Redesigning a minibinder against a CYTH domain-containing protein

The surface covered by this binder lay across several strands, a neighbouring helix and nearby loops of a CYTH domain-containing protein from Candidatus Woykebacteria. It was rich in aromatic side chains, with charged residues among them. The binder, a helical protein of 63 residues, met it mainly with its second and third helices.

Target sequence: MIEIRLKFNDPRKVLSQLLSEGSVIEEYETEDVFFSPKDQLWDYEKKNFRLRENTIAGVAKVYLIYREVEWSRNSKTFKVEWKYELPNALDQGVEIVKSWGFEEIVRYKKLGKHLKSLGGEIYYEEIEHIGPMVEIERNTQEEIDQAIAKLFKGLDYQIVAESVPSLVSKSLTLKTK

Starting binder sequence: RDEYSEEEEEEDERFLRENYPELYDFIMRIVESLEEDGYSPEEIKEIARRMYRKFTEFYRRSR

Co-folded model of the target and the binder:
Amino acid sequence: MIEIRLKFNDPRKVLSQLLSEGSVIEEYETEDVFFSPKDQLWDYEKKNFRLRENTIAGVAKVYLIYREVEWSRNSKTFKVEWKYELPNALDQGVEIVKSWGFEEIVRYKKLGKHLKSLGGEIYYEEIEHIGPMVEIERNTQEEIDQAIAKLFKGLDYQIVAESVPSLVSKSLTLKTK
Amino acid sequence: RDEYSEEEEEEDERFLRENYPELYDFIMRIVESLEEDGYSPEEIKEIARRMYRKFTEFYRRSR
């Protein structure tokens, strides 16, 4: 599974074009809280450790998630993914992780639509501090290229070559300067 | 209570391994990541002790 993210100069037409080529499977809201060990910032382009609260149809679930990431050009794959559902509320989970000697580095919310289109998974997400993005998941780069060409013909986009938590962190840092 | 013995640590680790095996595996993956980053055995042991202690305290009361 390979994923790529797109950001659009004018996002107003993006969702309508996605809906013309596919259908929404579910809508979700997430809040991600990212951690690093105290006094060491993990490189989110290599690995990340987070708590995620995921809410679907008013039902919230909280997960511990650890991922190791590999980039190939502008596409991302997960070499390692460990996920454990906690019975705790998000803020209680944050206090538990902090008690281990980790610190919260960044957090953000997103509102998402999960779509199935052109035989694969697509996510339209409005990400706090960043704005809307599209994530495309396919088995090969060729399939990603074909999906982009069909779905976003005539639209201006940029391929996002940096992880979302890194982008959010930069956005928040620029606001404090 | 400021002392946390090696015997208590072993008991807490066993409790998690036996009753919450998926959480234990998650903790072990974090420990492995710290080892790969070059943390000392003493630093890793301290982090792992905190993980065992905190989860055991929480989940023993919850059960």
């Amino acid at each position: 599974m390979i994923e790529i993210r797109l950001k659009f100069n004018d996002p107003r037409k993006v969702l309508s074009q996605l809906l013309s080529e596919g259908s929404v499977i579910e809508e979700y809201e997430t809040e991600d809280v990212f951690f690093s060990p105290k006094d060491q910032l993990w490189d989110y382009e290599k690995k990340n450790f987070r708590l995620r609260e995921n809410t679907i149809a008013g039902v919230a679930k909280v997960y511990l998630i650890y991922r190791e990431v590999e980039w190939s050009r502008n596409s991302k794959t997960f070499k390692v993914e460990w996920k454990y559902e906690l019975p705790n509320a998000l803020d209680q989970g944050v206090e538990i992780v902090k008690s281990w000697g980790f610190e919260e580095i960044v957090r953000y919310k997103k509102l998402g639509k999960h779509l199935k289109s052109l035989g694969g998974e697509i996510y339209y997400e409005e990400i706090e501090h960043i704005g809307p993005m599209v994530e495309i998941e396919r088995n090969t780069q060729e399939e990603i290229d074909q999906a982009i060409a069909k779905l976003f013909k005539g639209l201006d986009y940029q391929i996002v070559a940096e992880s979302v938590p890194s982008l959010v962190s930069k956005s928040l840092t620029l606001k404090t300067k | 209570r400021d002392e946390y013995s090696e015997e208590e640590e072993e008991e807490d680790e066993r409790f998690l391994r036996e009753n919450y095996p998926e959480l234990y595996d998650f903790i072990m993956r974090i420990v492995e990541s710290l080892e790969e980053d070059g943390y000392s055995p003493e630093e890793i042991k301290e982090i792992a002790r905190r993980m065992y202690r905190k989860f055991t305290e929480f989940y023993r009361r919850s059960r």

All structures and outcomes here are a model's predictions, plausible but untested by experiment.

At the start, the binder's second helix lay against the target's Phe49, Leu64, Tyr66, Trp82 and Tyr84, with salt bridges to Lys47 and Glu68. Its third helix touched the target's Pro87, Ile96 and Trp100. Each trial changed the best design so far and was compared with it, and every replacement was in the binder.

The first trial put methionine in place of Tyr39, and the modelled interface improved greatly. In the loop between the two helices, tyrosine had rested on the target's Pro37 and Gln40 and hydrogen-bonded to the latter, whereas methionine only grazed them. Elsewhere, the binder's Arg50 gained a hydrogen bond to the backbone of target Trp100. A flexible side chain may have let the third helix settle better, since the local contacts alone did not explain the gain. The replacement was kept.

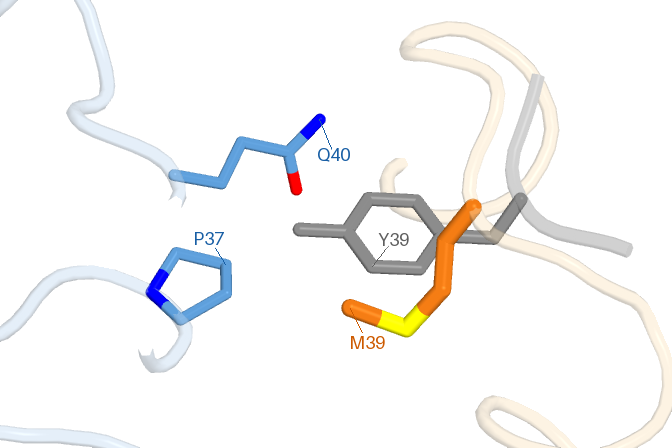
Methionine in place of Tyr39 near target Pro37 and Gln40, with the old side chain gray, the new one orange and the target's residues blue. Throughout, dashed lines are the polar contacts of just the one model drawn; the text goes by what most predictions agree on, which may be fewer bonds.

Isoleucine in place of Asp25, with phenylalanine in place of Arg50, was expected to hurt badly. Aspartate had touched the target's Trp82, and arginine had lain against Trp100 while bonding to its backbone. Phenylalanine cannot make that bond, but the model could not place this binder reliably, so the cause remained uncertain. Both replacements were dropped.

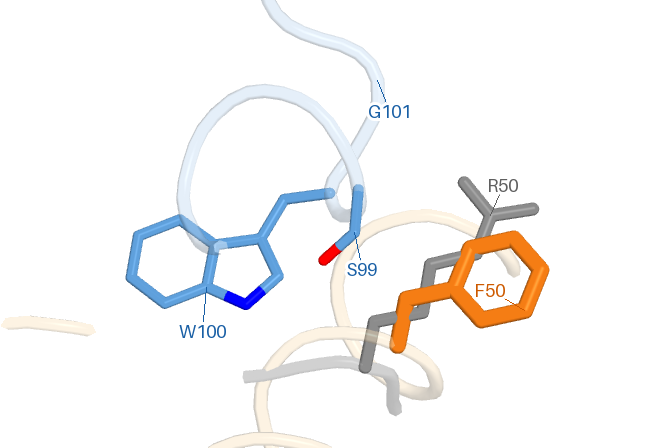
Phenylalanine in place of Arg50, with target Ser99, Trp100 and Gly101.

The next trial put glutamate in place of Asp25 and tyrosine in place of both Phe26 and Arg29, and came out far behind in the prediction. Glutamate still touched the target's Trp82. Phe26 had nestled among target Phe49, Leu64, Tyr66 and Trp82, but tyrosine reached only Trp82 and Tyr84, perhaps because its hydroxyl suited that hydrophobic patch poorly. The salt bridge from position 29 to target Glu68 also disappeared. None was kept.

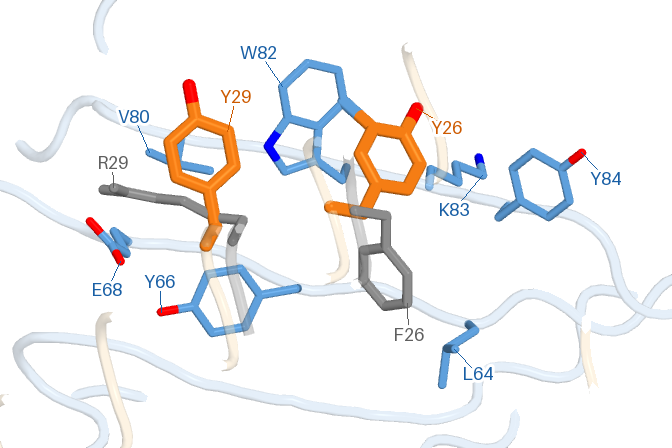
Tyrosines in place of Phe26 and Arg29, with target residues including Leu64, Tyr66, Glu68 and Trp82.

For glutamate in place of Leu23 and leucine in place of Met51, the predicted effect was strongly negative. The original residues had rested on the target's Tyr84 and Trp100, respectively. Putting a charge into a hydrophobic contact may have been costly, but no dependable binding arrangement emerged to separate the two effects. The pair was discarded.

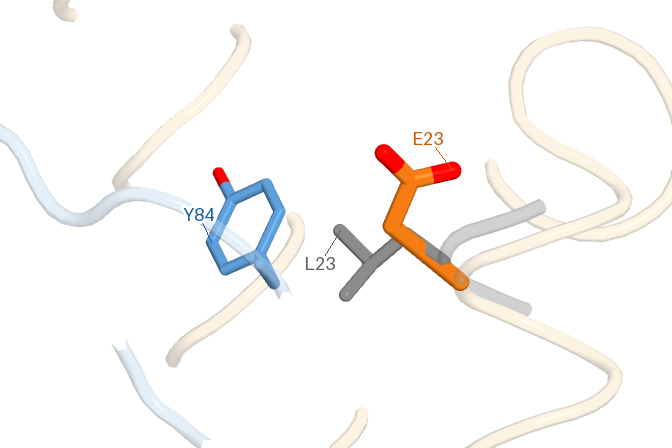
Glutamate in place of Leu23, beside target Tyr84.

With methionine in place of both Phe55 and Tyr59, the modelled interface improved. Both rings in the third helix had touched the target's Tyr84, and the tyrosine had hydrogen-bonded to it. Met55 kept only the contact with target Trp100, and Met59 lay against Pro87. The binder's Phe26 and Ile30 also gained contacts with target Ile65 and Phe102, respectively, suggesting that slimmer side chains let the second helix fit more closely. Both were carried forward.

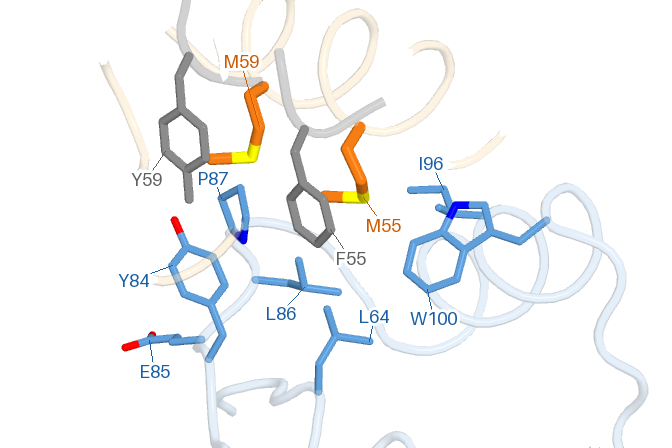
Methionines in place of Phe55 and Tyr59, with target residues including Tyr84, Pro87 and Trp100.

Glycine in place of Tyr20, alanine in place of Phe26 and leucine in place of Phe58 together came out behind in the prediction. Tyr20 had only brushed the target, and glycine made no lasting contact. Alanine kept just target Trp82 from the broad patch under Phe26, while leucine kept Pro87 but lost Asn88 and Ile96. Emptying that patch was a plausible cause, though not an isolated one. All were dropped.

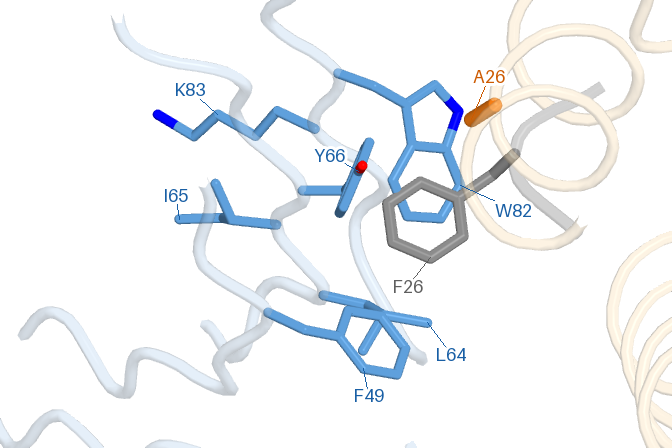
Alanine in place of Phe26, with target residues including Phe49, Leu64, Tyr66 and Trp82.

Valine in place of Ser33, glutamate in place of Asp37 and glutamine in place of Arg49 left the prediction essentially unchanged. Valine lost serine's hydrogen bonds to the target's Lys47 and Tyr66 but still lay against Trp42 and Tyr66. Glutamate preserved the salt bridge to target Lys47, and the binder's position 49 stayed out of steady contact. Serine's bonds therefore seemed dispensable, but the set was not adopted.

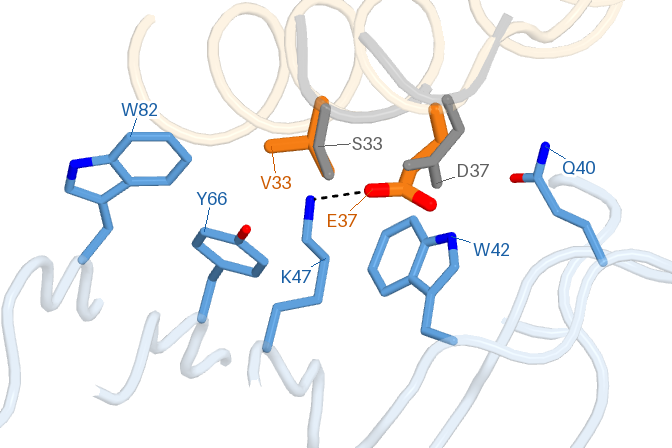
Valine in place of Ser33 and glutamate in place of Asp37, with target residues including Trp42, Lys47 and Tyr66.

Aspartate in place of Ile47, with phenylalanine in place of Met59, was expected to hurt considerably. The binder's Ile47 had lightly touched target Trp100 and Phe102, and aspartate grazed only Trp100. Phenylalanine met target Pro87, as methionine had. A charge beside the aromatic surface or a rigid ring at position 59 could have been responsible. Neither was kept.

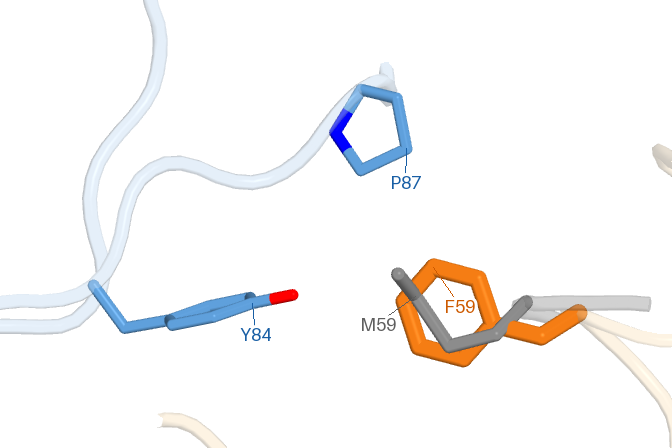
Phenylalanine in place of Met59, with target Tyr84 and Pro87.

The predicted effect of isoleucine in place of Arg1 and histidine in place of Arg29 was neutral. Position 1 made no lasting target contact either way. Histidine gave up arginine's contacts with target Tyr66 and Val80 and its salt bridge to Glu68, but hydrogen-bonded to Trp82, which may have compensated. The best design so far stood.

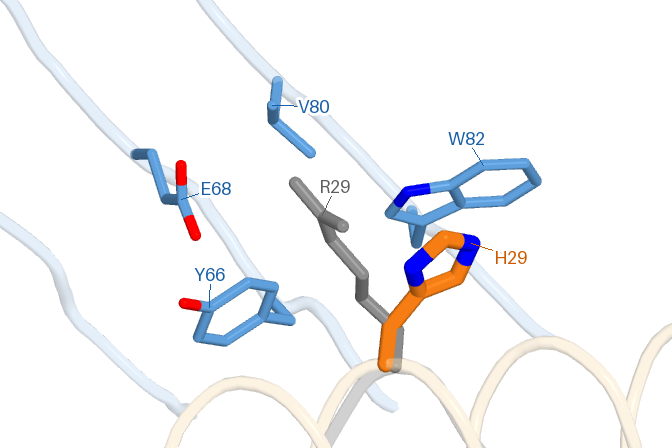
Histidine in place of Arg29, with target Tyr66, Glu68, Val80 and Trp82.

When asparagine was put in place of both Asp25 and Phe26, the modelled interface deteriorated. Position 25 still touched the target's Trp82, but position 26 lost Phe49, Leu64, Ile65 and Tyr66. A small polar amide was probably a poor substitute for a ring on this hydrophobic surface. Both replacements were set aside.

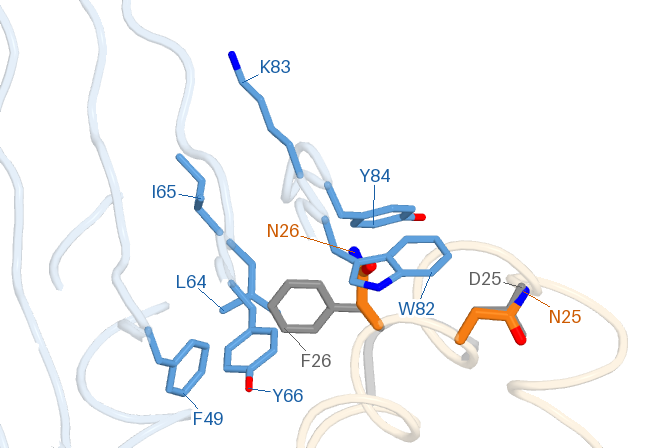
Asparagines in place of Asp25 and Phe26, with target residues including Phe49, Leu64, Tyr66 and Trp82.

Isoleucine in place of Asp25 and tryptophan in place of Met59 came out behind in the prediction. Each retained its predecessor's partner, target Trp82 and Pro87 respectively, while the binder's Arg29 lost its salt bridge to target Glu68. The larger ring found no new partner, but the contacts gave no clear cause. The pair was dropped.

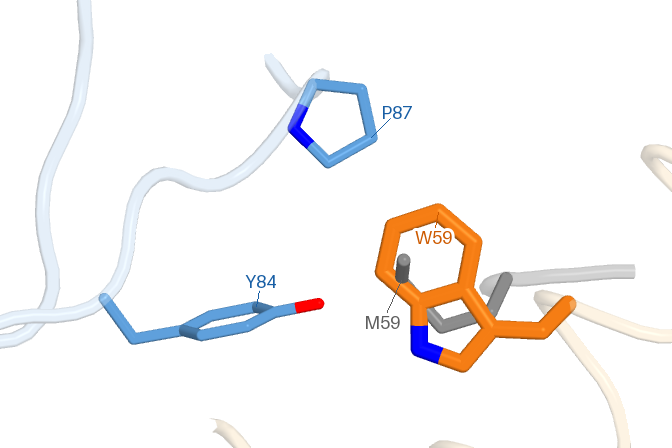
Tryptophan in place of Met59, with target Tyr84 and Pro87.

The predicted effect of phenylalanine in place of Leu23, leucine in place of Ser33 and valine in place of Met55 was sharply negative. Phenylalanine reached beyond the target's Tyr84 to Leu64, Leu86 and Trp100. Leucine touched target Tyr66 and Trp82, losing Trp42 and serine's hydrogen bonds, while valine stayed on Trp100. The binder's Asp25, Phe26 and Arg29 all lost contacts, so the added bulk may have displaced the second helix. None was retained.

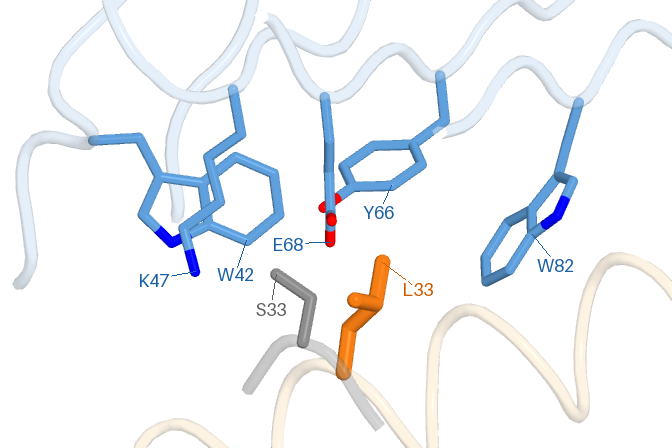
Leucine in place of Ser33, with target residues including Trp42, Lys47, Tyr66 and Trp82.

Histidine in place of Arg29, valine in place of Ser33 and valine in place of Phe58 were together expected to help. Histidine lay against the target's Tyr66 and Trp82, trading the Glu68 salt bridge for a hydrogen bond to Trp82. Val33 replaced serine's hydrogen bonds with packing against target Trp42, Lys47 and Tyr66. Val58 kept target Pro87 and Ile96 but left Asn88. The first two replacements had appeared in neutral trials, which pointed to Val58 or the combination without isolating either. All three were carried forward.

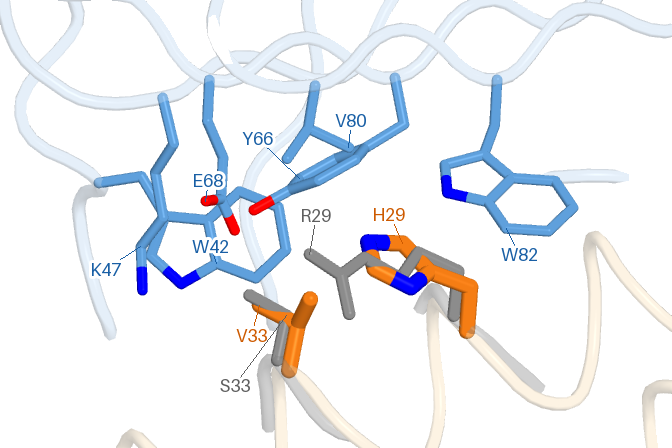
Valine in place of Ser33 and histidine in place of Arg29, with target residues including Trp42, Lys47, Tyr66 and Trp82.

Arginine in place of Lys54 made no appreciable difference to the prediction. It kept the contact with the target's Ile96 and added a hydrogen bond to Ser99. Such a bond may gain little when water competes for both partners. Lysine stayed.

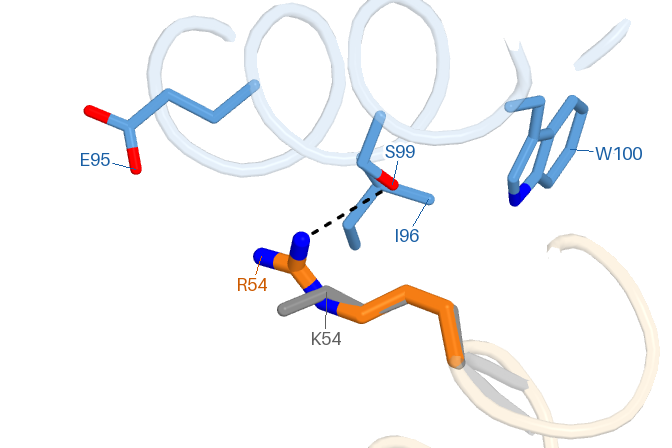
Arginine in place of Lys54, with target Glu95, Ile96, Ser99 and Trp100.

With arginine back in place of His29, the design came out level in the prediction. Arginine touched the target's Tyr66 and Trp82 without histidine's hydrogen bond and did not recover its salt bridge. Histidine remained, although it apparently was not needed for the earlier gain.

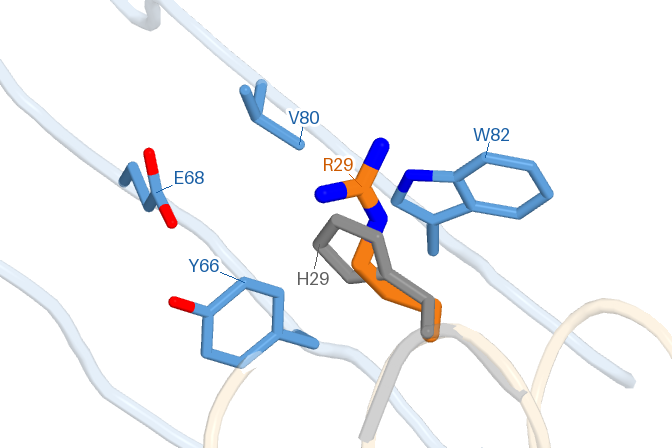
Arginine in place of His29, with target Tyr66, Glu68, Val80 and Trp82.

Isoleucine in place of Leu23 was expected to hurt. Both isomers touched the target's Tyr84, but the binder's Phe26 lost target Ile65, Ile30 lost Phe102, and His29 moved its hydrogen bond from Trp82 to Glu68. Isoleucine branches closer to the backbone, and that shape may have nudged the second helix out of position. Leucine was retained.

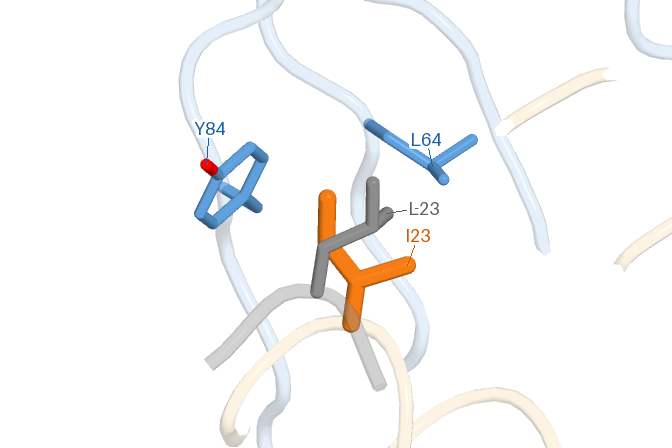
Isoleucine in place of Leu23, with target Leu64 and Tyr84.

Methionine in place of His29 left the modelled interface about as good as before. It lay against the target's Tyr66 and Trp82 without the hydrogen bond, suggesting that polar bonding mattered little here. It was not adopted.

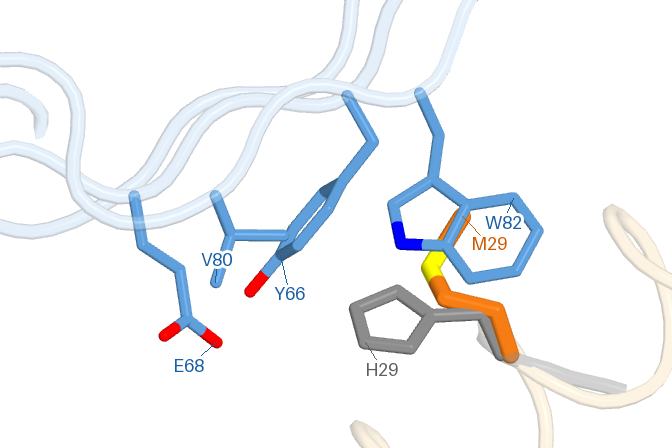
Methionine in place of His29, with target Tyr66, Glu68, Val80 and Trp82.

The best design overall carried His29, Val33, Met39, Met55, Val58 and Met59. It came out far ahead of the start in the prediction, with a confidently modelled interface.

Final binder sequence: RDEYSEEEEEEDERFLRENYPELYDFIMHIVEVLEEDGMSPEEIKEIARRMYRKMTEVMRRSR

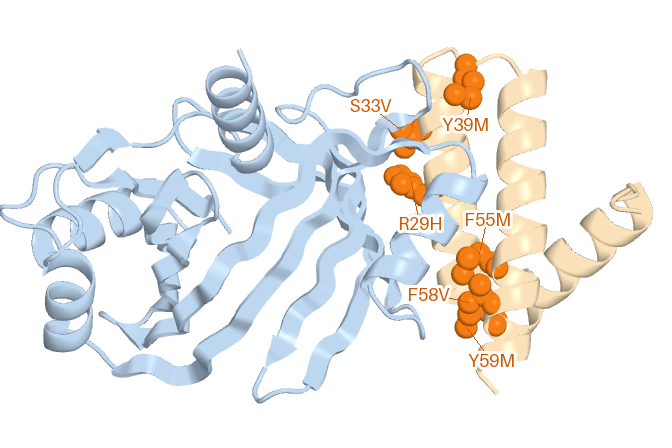
The final complex, with the target pale blue, the binder pale orange and the side chains that differ from the start as orange spheres.

Against this target, the predictions favored a closely fitted hydrophobic face on the second helix, with leucine at binder position 23 against target Tyr84 and phenylalanine at 26 among Phe49, Leu64, Ile65, Tyr66 and Trp82. Every design that changed either fell behind, although only isoleucine at 23 was tried alone. Binder position 29 accepted histidine, arginine or methionine, position 33 suited a small residue such as valine or serine, and an acid at 37 paired with target Lys47.

In the binder's loop, methionine was strongly favored over tyrosine at 39. On the third helix, the favored designs kept Arg50 and Met51 against target Trp100 and used nonaromatic hydrophobic residues at 55, 58 and 59 against Trp100, Ile96 and Pro87. With the caution that these came from combined replacements, the predictions argued against acids at binder positions 23 and 47, added bulk at 23 and 33, and aromatic rings at 50 and 59.